The target is a protein from the fungus Metarhizium that contains an RlpA-like double-psi beta-barrel domain.

Target sequence, possibly one domain of the protein: MYSITTAVAAILALTLTAKAQTISGQFTHYDIGLVACGETHDNTEMVAAISKDRFGPSTTLCGRKLRIHYEDKSAEVTIVDSCQDCSSSSLDLSPAAFTALVGSHEPGRVDGTWEFI

The binder is a 124-residue nanobody, starting from this sequence: QVQLVESGGGLVQAGGSLKVSCAASGRTDSIHFMAWFRQAPGKEREFVSGIFWFGNTYYADSVKGRFTISRDNTKNTVSLQMDSLKPEDTAVYYCAAHIRTPGGSLLREENYYWGQGTQVTVSS

The site is built largely from loops. One stretch of the target, Y30 to T40, presents the hydrophobic L34, V35 and A36, with F55 to T59 nearby. Another region brings together T28, D81 to C86, and D92, and is rich in acidic side chains. The binder's CDR2 initially faces the hydrophobic patch, while CDR3 reaches across the acidic one.

All structures and binding effects described here are computed, not measured. Numbering runs sequentially along each chain, without an antibody scheme. Each round makes substitutions in the incumbent, the best binder so far.

## Round 1: Y58→H + T101→G

Where Y58→H + T101→G is made, predicted affinity climbs. In CDR2, histidine keeps tyrosine's packing against target L34 and G38 but gives up its hydrogen bonds to the backbone of target V35, G38 and E39. In CDR3, glycine only grazes target D85, where threonine rested. These losses do not explain the gain, and neither substitution can be credited alone. Both are carried forward.

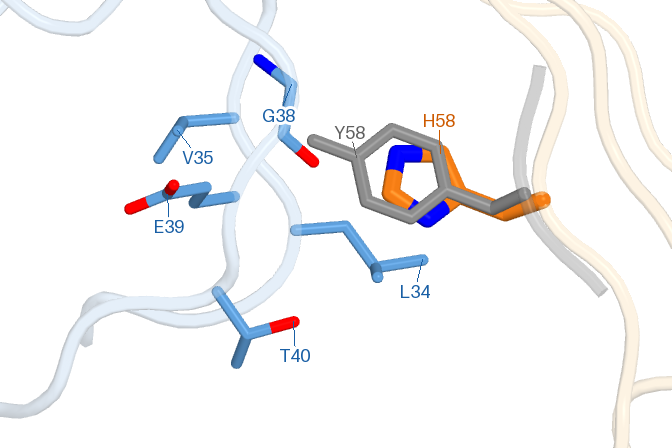
Y58→H beside target L34, V35, G38 and E39, with the old side chain gray, the new one orange and target residues blue. Here and below, any dashes link polar atoms that lie close in one sampled model; the text follows the consensus of the predictions, so the two can differ.

## Round 2: R100→F + G103→I

The takeaway for R100→F + G103→I is that modelled binding deteriorates sharply. In the incumbent's CDR3, R100 forms salt bridges with target D81 and D92 and hydrogen-bonds to target Y30, while the G103 backbone bonds to target D92. The variant cannot be placed reliably. Phenylalanine would leave those acids without their positive partner, a plausible cause, though isoleucine may also crowd the loop.

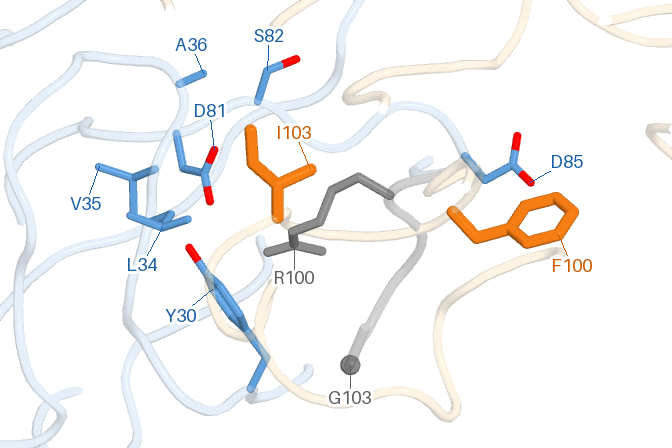
R100→F + G103→I laid onto the earlier pose, near target Y30, D81, S82 and D85.

## Round 3: G101→Q + R108→G

If G101→Q + R108→G is tested, it should come out behind the incumbent. Binder G101 lies lightly against target C83, D85 and D92, and R108 has no stable partner in this incumbent. The variant's binding position is uncertain, so the contacts offer no clear explanation.

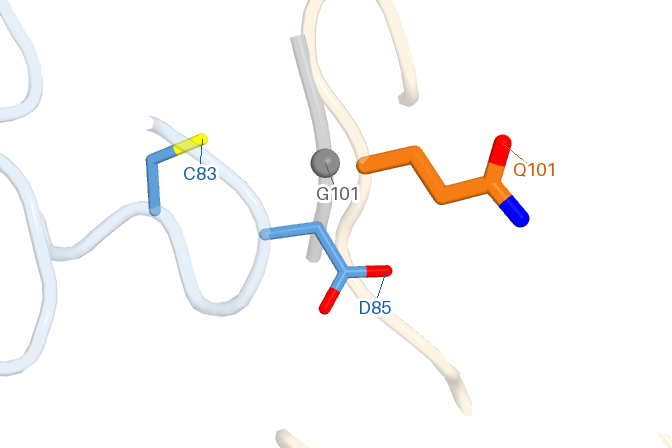
G101→Q near target C83 and D85.

## Round 4: N56→V

With N56→V, computed affinity rises. This CDR2 asparagine hydrogen-bonds to the backbone of target A36, whereas valine merely brushes target A36, C37, G38 and T59. Binder W53 also loses contact with target F55. One possible reading is that a small nonpolar group costs less to shield from water than an amide does. V56 joins the incumbent.

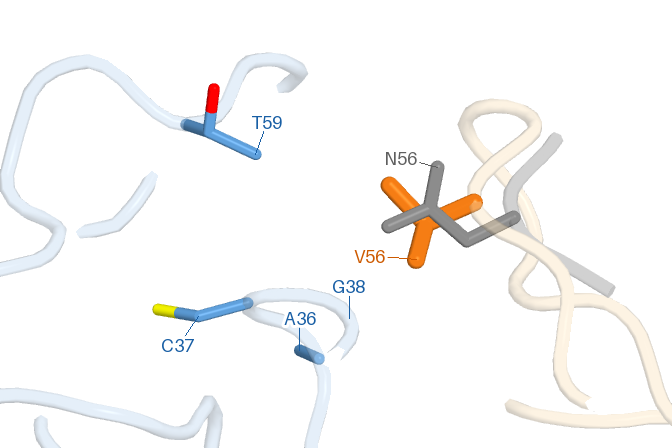
N56→V among target A36, C37, G38 and T59.

## Round 5: G101→L

For G101→L, the prediction is that binding deteriorates. Leucine packs against target D85 more fully than glycine, but neighbouring binder R100 loses its backbone hydrogen bond to target Q84. In this version of CDR3, the added bulk may shift the main chain at a cost the packing does not repay. G101 stays.

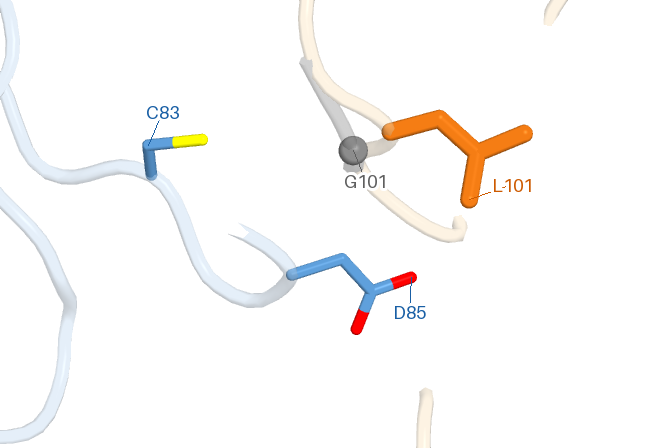
G101→L beside target C83 and D85.

## Round 6: I31→M + F52→R

Put to the test, I31→M + F52→R is expected to fall far behind the incumbent. Binder I31, in CDR1, only skims target Q84, while F52, in CDR2, lies against target V35 and A36. No dependable complex emerges. Placing a charge on that nonpolar patch is the likelier problem, although the substitutions are not separated.

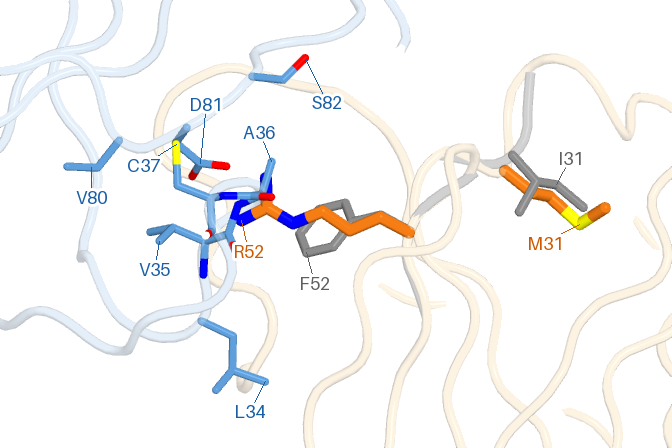
I31→M + F52→R laid onto the earlier pose, near target L34, V35, A36 and D81.

## Round 7: S105→P

Where S105→P is made, predicted affinity drops steeply. This CDR3 serine rests on target D31 and hydrogen-bonds to its backbone; with proline, the model finds no convincing placement. Proline removes both the hydroxyl and the backbone NH, and its ring restricts the main chain, perhaps preventing the turn this loop needs.

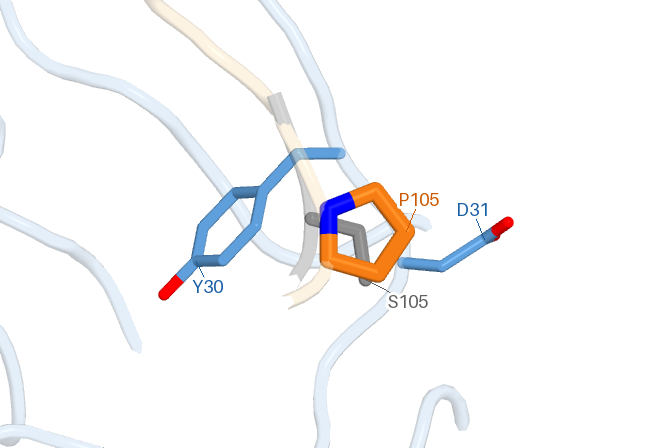
S105→P near target Y30 and D31.

## Round 8: I99→L + G104→S

The takeaway for I99→L + G104→S is that computed binding improves. Both CDR3 positions stay peripheral: the light touch at 99 moves from target D85 to Q84, and serine, like glycine, grazes target Y30 and D92. Binder H32 gains a hydrogen bond to target Q84, while binder R100 loses its backbone bond to target D85. The benefit may therefore be indirect. Both substitutions are kept.

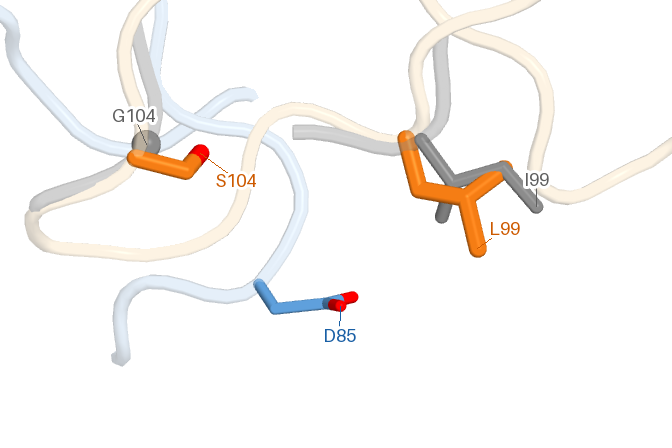
I99→L + G104→S, shown with target D85.

## Round 9: H32→N

If H32→N is tested, it should finish far behind the incumbent. The CDR1 histidine packs against and hydrogen-bonds to both target S82 and Q84; asparagine retains only the Q84 packing. Binder R100 regains its backbone bond to target D85, but binder F54 and P102 lose contact with target T59 and C83, respectively. The imidazole ring seems to supply a reach and shape that the smaller amide cannot.

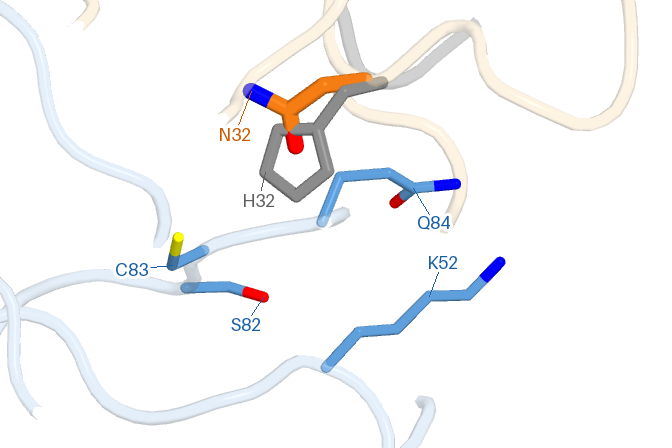
H32→N beside target K52, S82, C83 and Q84.

## Round 10: P102→Y + S105→H

With P102→Y + S105→H, modelled affinity falls markedly. The CDR3 proline nestles against target T28, C83, D85 and C86, whereas tyrosine keeps T28 and reaches target R109 instead. Histidine still touches target D31, without serine's hydrogen bond. Contacts elsewhere are both gained and lost, suggesting that the larger rings reseat the binder.

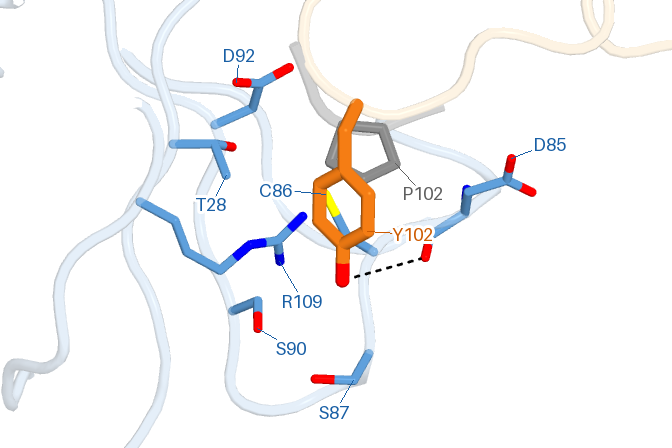
P102→Y near target T28, D85, C86 and R109.

## Round 11: F52→M + V56→I + P102→K

For F52→M + V56→I + P102→K, predicted binding deteriorates greatly. Methionine preserves contact with target V35 and A36, and isoleucine packs against target T59. Lysine keeps target T28 and adds a backbone hydrogen bond to target D85, but abandons target C83 and C86. Binder H32 also loses its hydrogen bonds. Poor filling at 102 may contribute, though blame cannot be assigned to any one change.

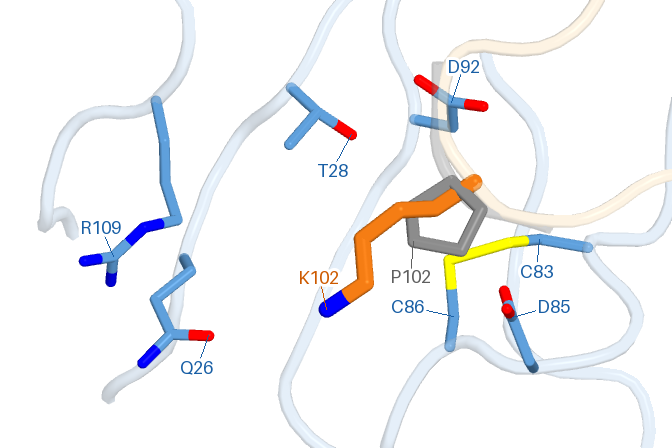
P102→K near target T28, C83, D85, C86 and R109.

## Round 12: F52→L + S105→L

On testing, F52→L + S105→L is expected to trail the incumbent by a wide margin. The variant has no trustworthy docked arrangement. Leucine at 52 remains hydrophobic but lacks the flat ring that covers target V35 and A36, and at 105 it replaces a small polar contact to target D31 with nonpolar bulk. Either could be responsible.

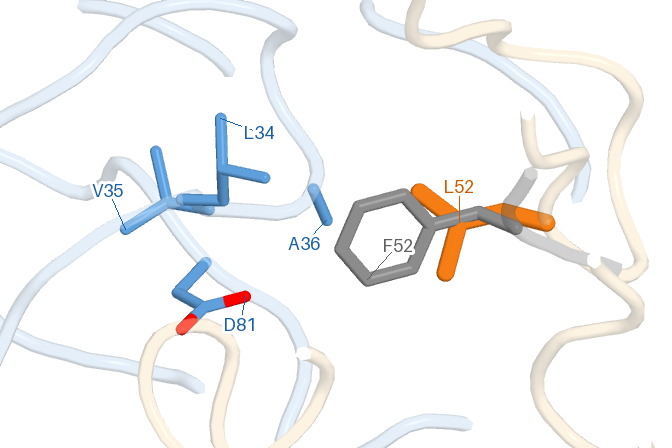
F52→L near target L34, V35 and A36.

## Round 13: F54→Y + S105→N

Where F54→Y + S105→N is made, computed affinity slips a long way. In CDR2, tyrosine retains phenylalanine's packing on target A36, F55, P57, S58 and T59, and adds a hydrogen bond to the A36 backbone. Asparagine touches target D31 but loses serine's bond. Binder L107 gains contact with target L34. The contacts hardly account for so large a decline; burying the new hydroxyl or enlarging residue 105 could be costly.

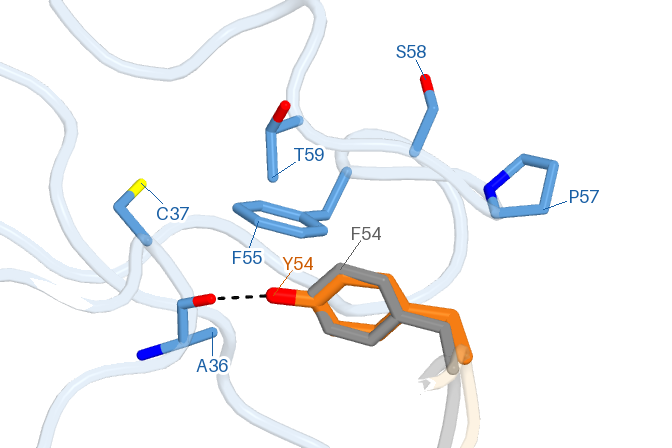
F54→Y among target A36, F55, P57, S58 and T59.

## Round 14: L99→M + S104→M + S105→G

The takeaway for L99→M + S104→M + S105→G is that predicted binding improves. The backbones of binder M99 and S30 now hydrogen-bond to target Q84, while binder H32 loses its bond to that residue. M104 still only brushes target Y30 and D92. Glycine gives up serine's bond to target D31, so that bond is dispensable here, and smallness or flexibility may matter more at 105. All three substitutions are carried forward.

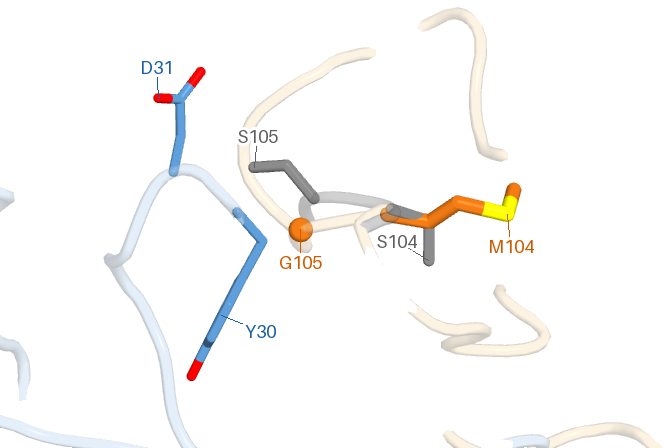
S104→M + S105→G beside target Y30 and D31.

## Round 15: G101→L + P102→V

If G101→L + P102→V is tested, it should come out ahead of the incumbent. Leucine again packs against target D85. Valine keeps proline's contacts with target T28, C83, D85 and C86 and adds a backbone hydrogen bond to D85, plausibly through the NH that proline lacks. Leucine alone was unfavorable in round 5, so its effect may depend on valine or on the intervening CDR3 changes. The pair is kept.

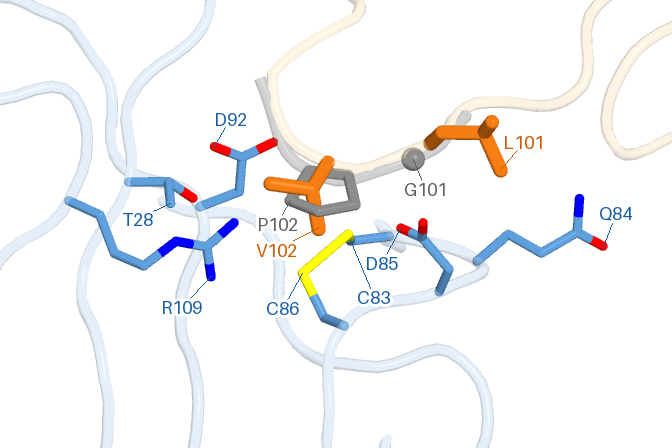
G101→L + P102→V against target T28, C83, D85 and C86.

## Round 16: G103→R + R108→G

With G103→R + R108→G, modelled affinity is essentially preserved. Arginine at 103 retains the backbone bond to target D92 and adds packing against target T28 and G108. Glycine at binder position 108 forfeits the salt bridge that R108 makes with target D31 in this incumbent. The effects may cancel, or both may be small. The incumbent stands.

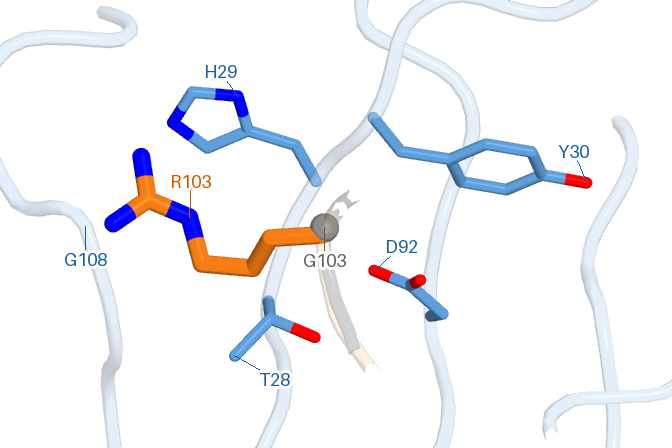
G103→R near target T28, Y30, D92 and G108.

## Round 17: F52→N + R100→H

For F52→N + R100→H, expected binding deteriorates severely, and the model cannot settle on a complex. Asparagine puts a small polar group where phenylalanine covers target V35 and A36. Histidine, shorter than arginine and mostly uncharged, is unlikely to bridge target D81 and D92. Either loss could explain the result, and neither substitution is kept.

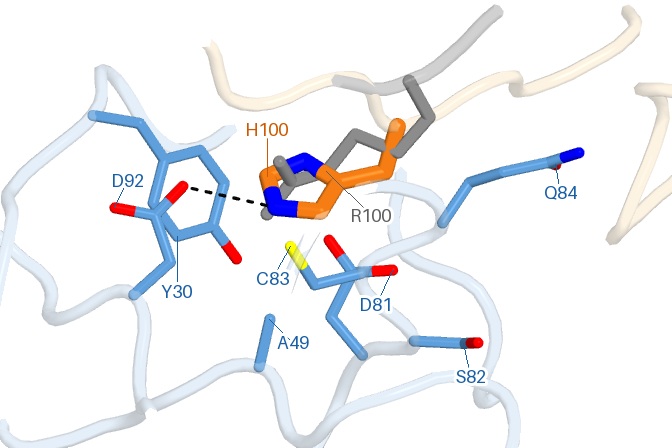
R100→H near target Y30, D81, C83 and D92.

## What the target wants

The best design is the round 15 incumbent, which has a confidently modelled interface and is predicted to bind far better than the start. Its net changes are N56→V + Y58→H + I99→M + T101→L + P102→V + G104→M + S105→G.

Final sequence: QVQLVESGGGLVQAGGSLKVSCAASGRTDSIHFMAWFRQAPGKEREFVSGIFWFGVTHYADSVKGRFTISRDNTKNTVSLQMDSLKPEDTAVYYCAAHMRLVGMGLLREENYYWGQGTQVTVSS

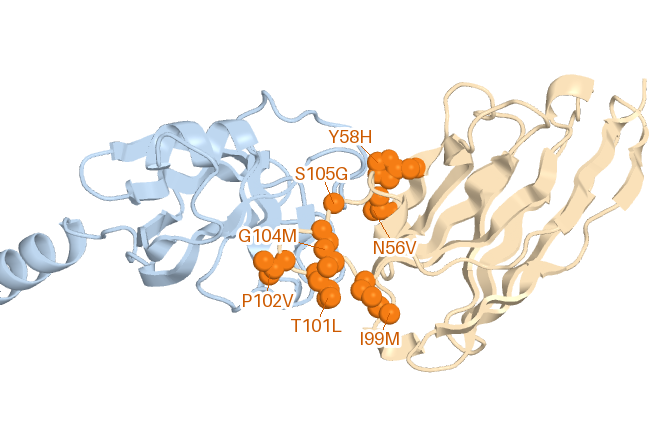
The final complex, with the target pale blue, the binder pale orange and side chains that differ from the start as orange spheres.

The predictions favor a binder that covers the hydrophobic loop with rings and answers the acidic patch with arginine. Binder F52, W53 and F54 lie over target V35, A36 and F55, while binder F33, F47, H58 and L106 surround target L34. Binder R100 pairs with target D81 and D92. Every variant replacing F52 or R100 fares much worse, though always with other substitutions present. The case for binder H32, against target S82 and Q84, is more direct, since asparagine alone is very costly there.

Around this core, the models favor valine over asparagine at binder 56, a compact nonpolar residue at 102 against target C83 and C86, and glycine or serine at 105. Backbone hydrogen bonds from binder 99, 100, 102 and 103 hold CDR3 along target Q84, D85 and D92. Proline at 105 is best avoided and, less certainly, so are larger residues there and long or aromatic ones at 102. Leucine at 101 is supported only in the final CDR3 setting. An added hydrogen bond does not ensure a predicted gain, and several favored designs give one up.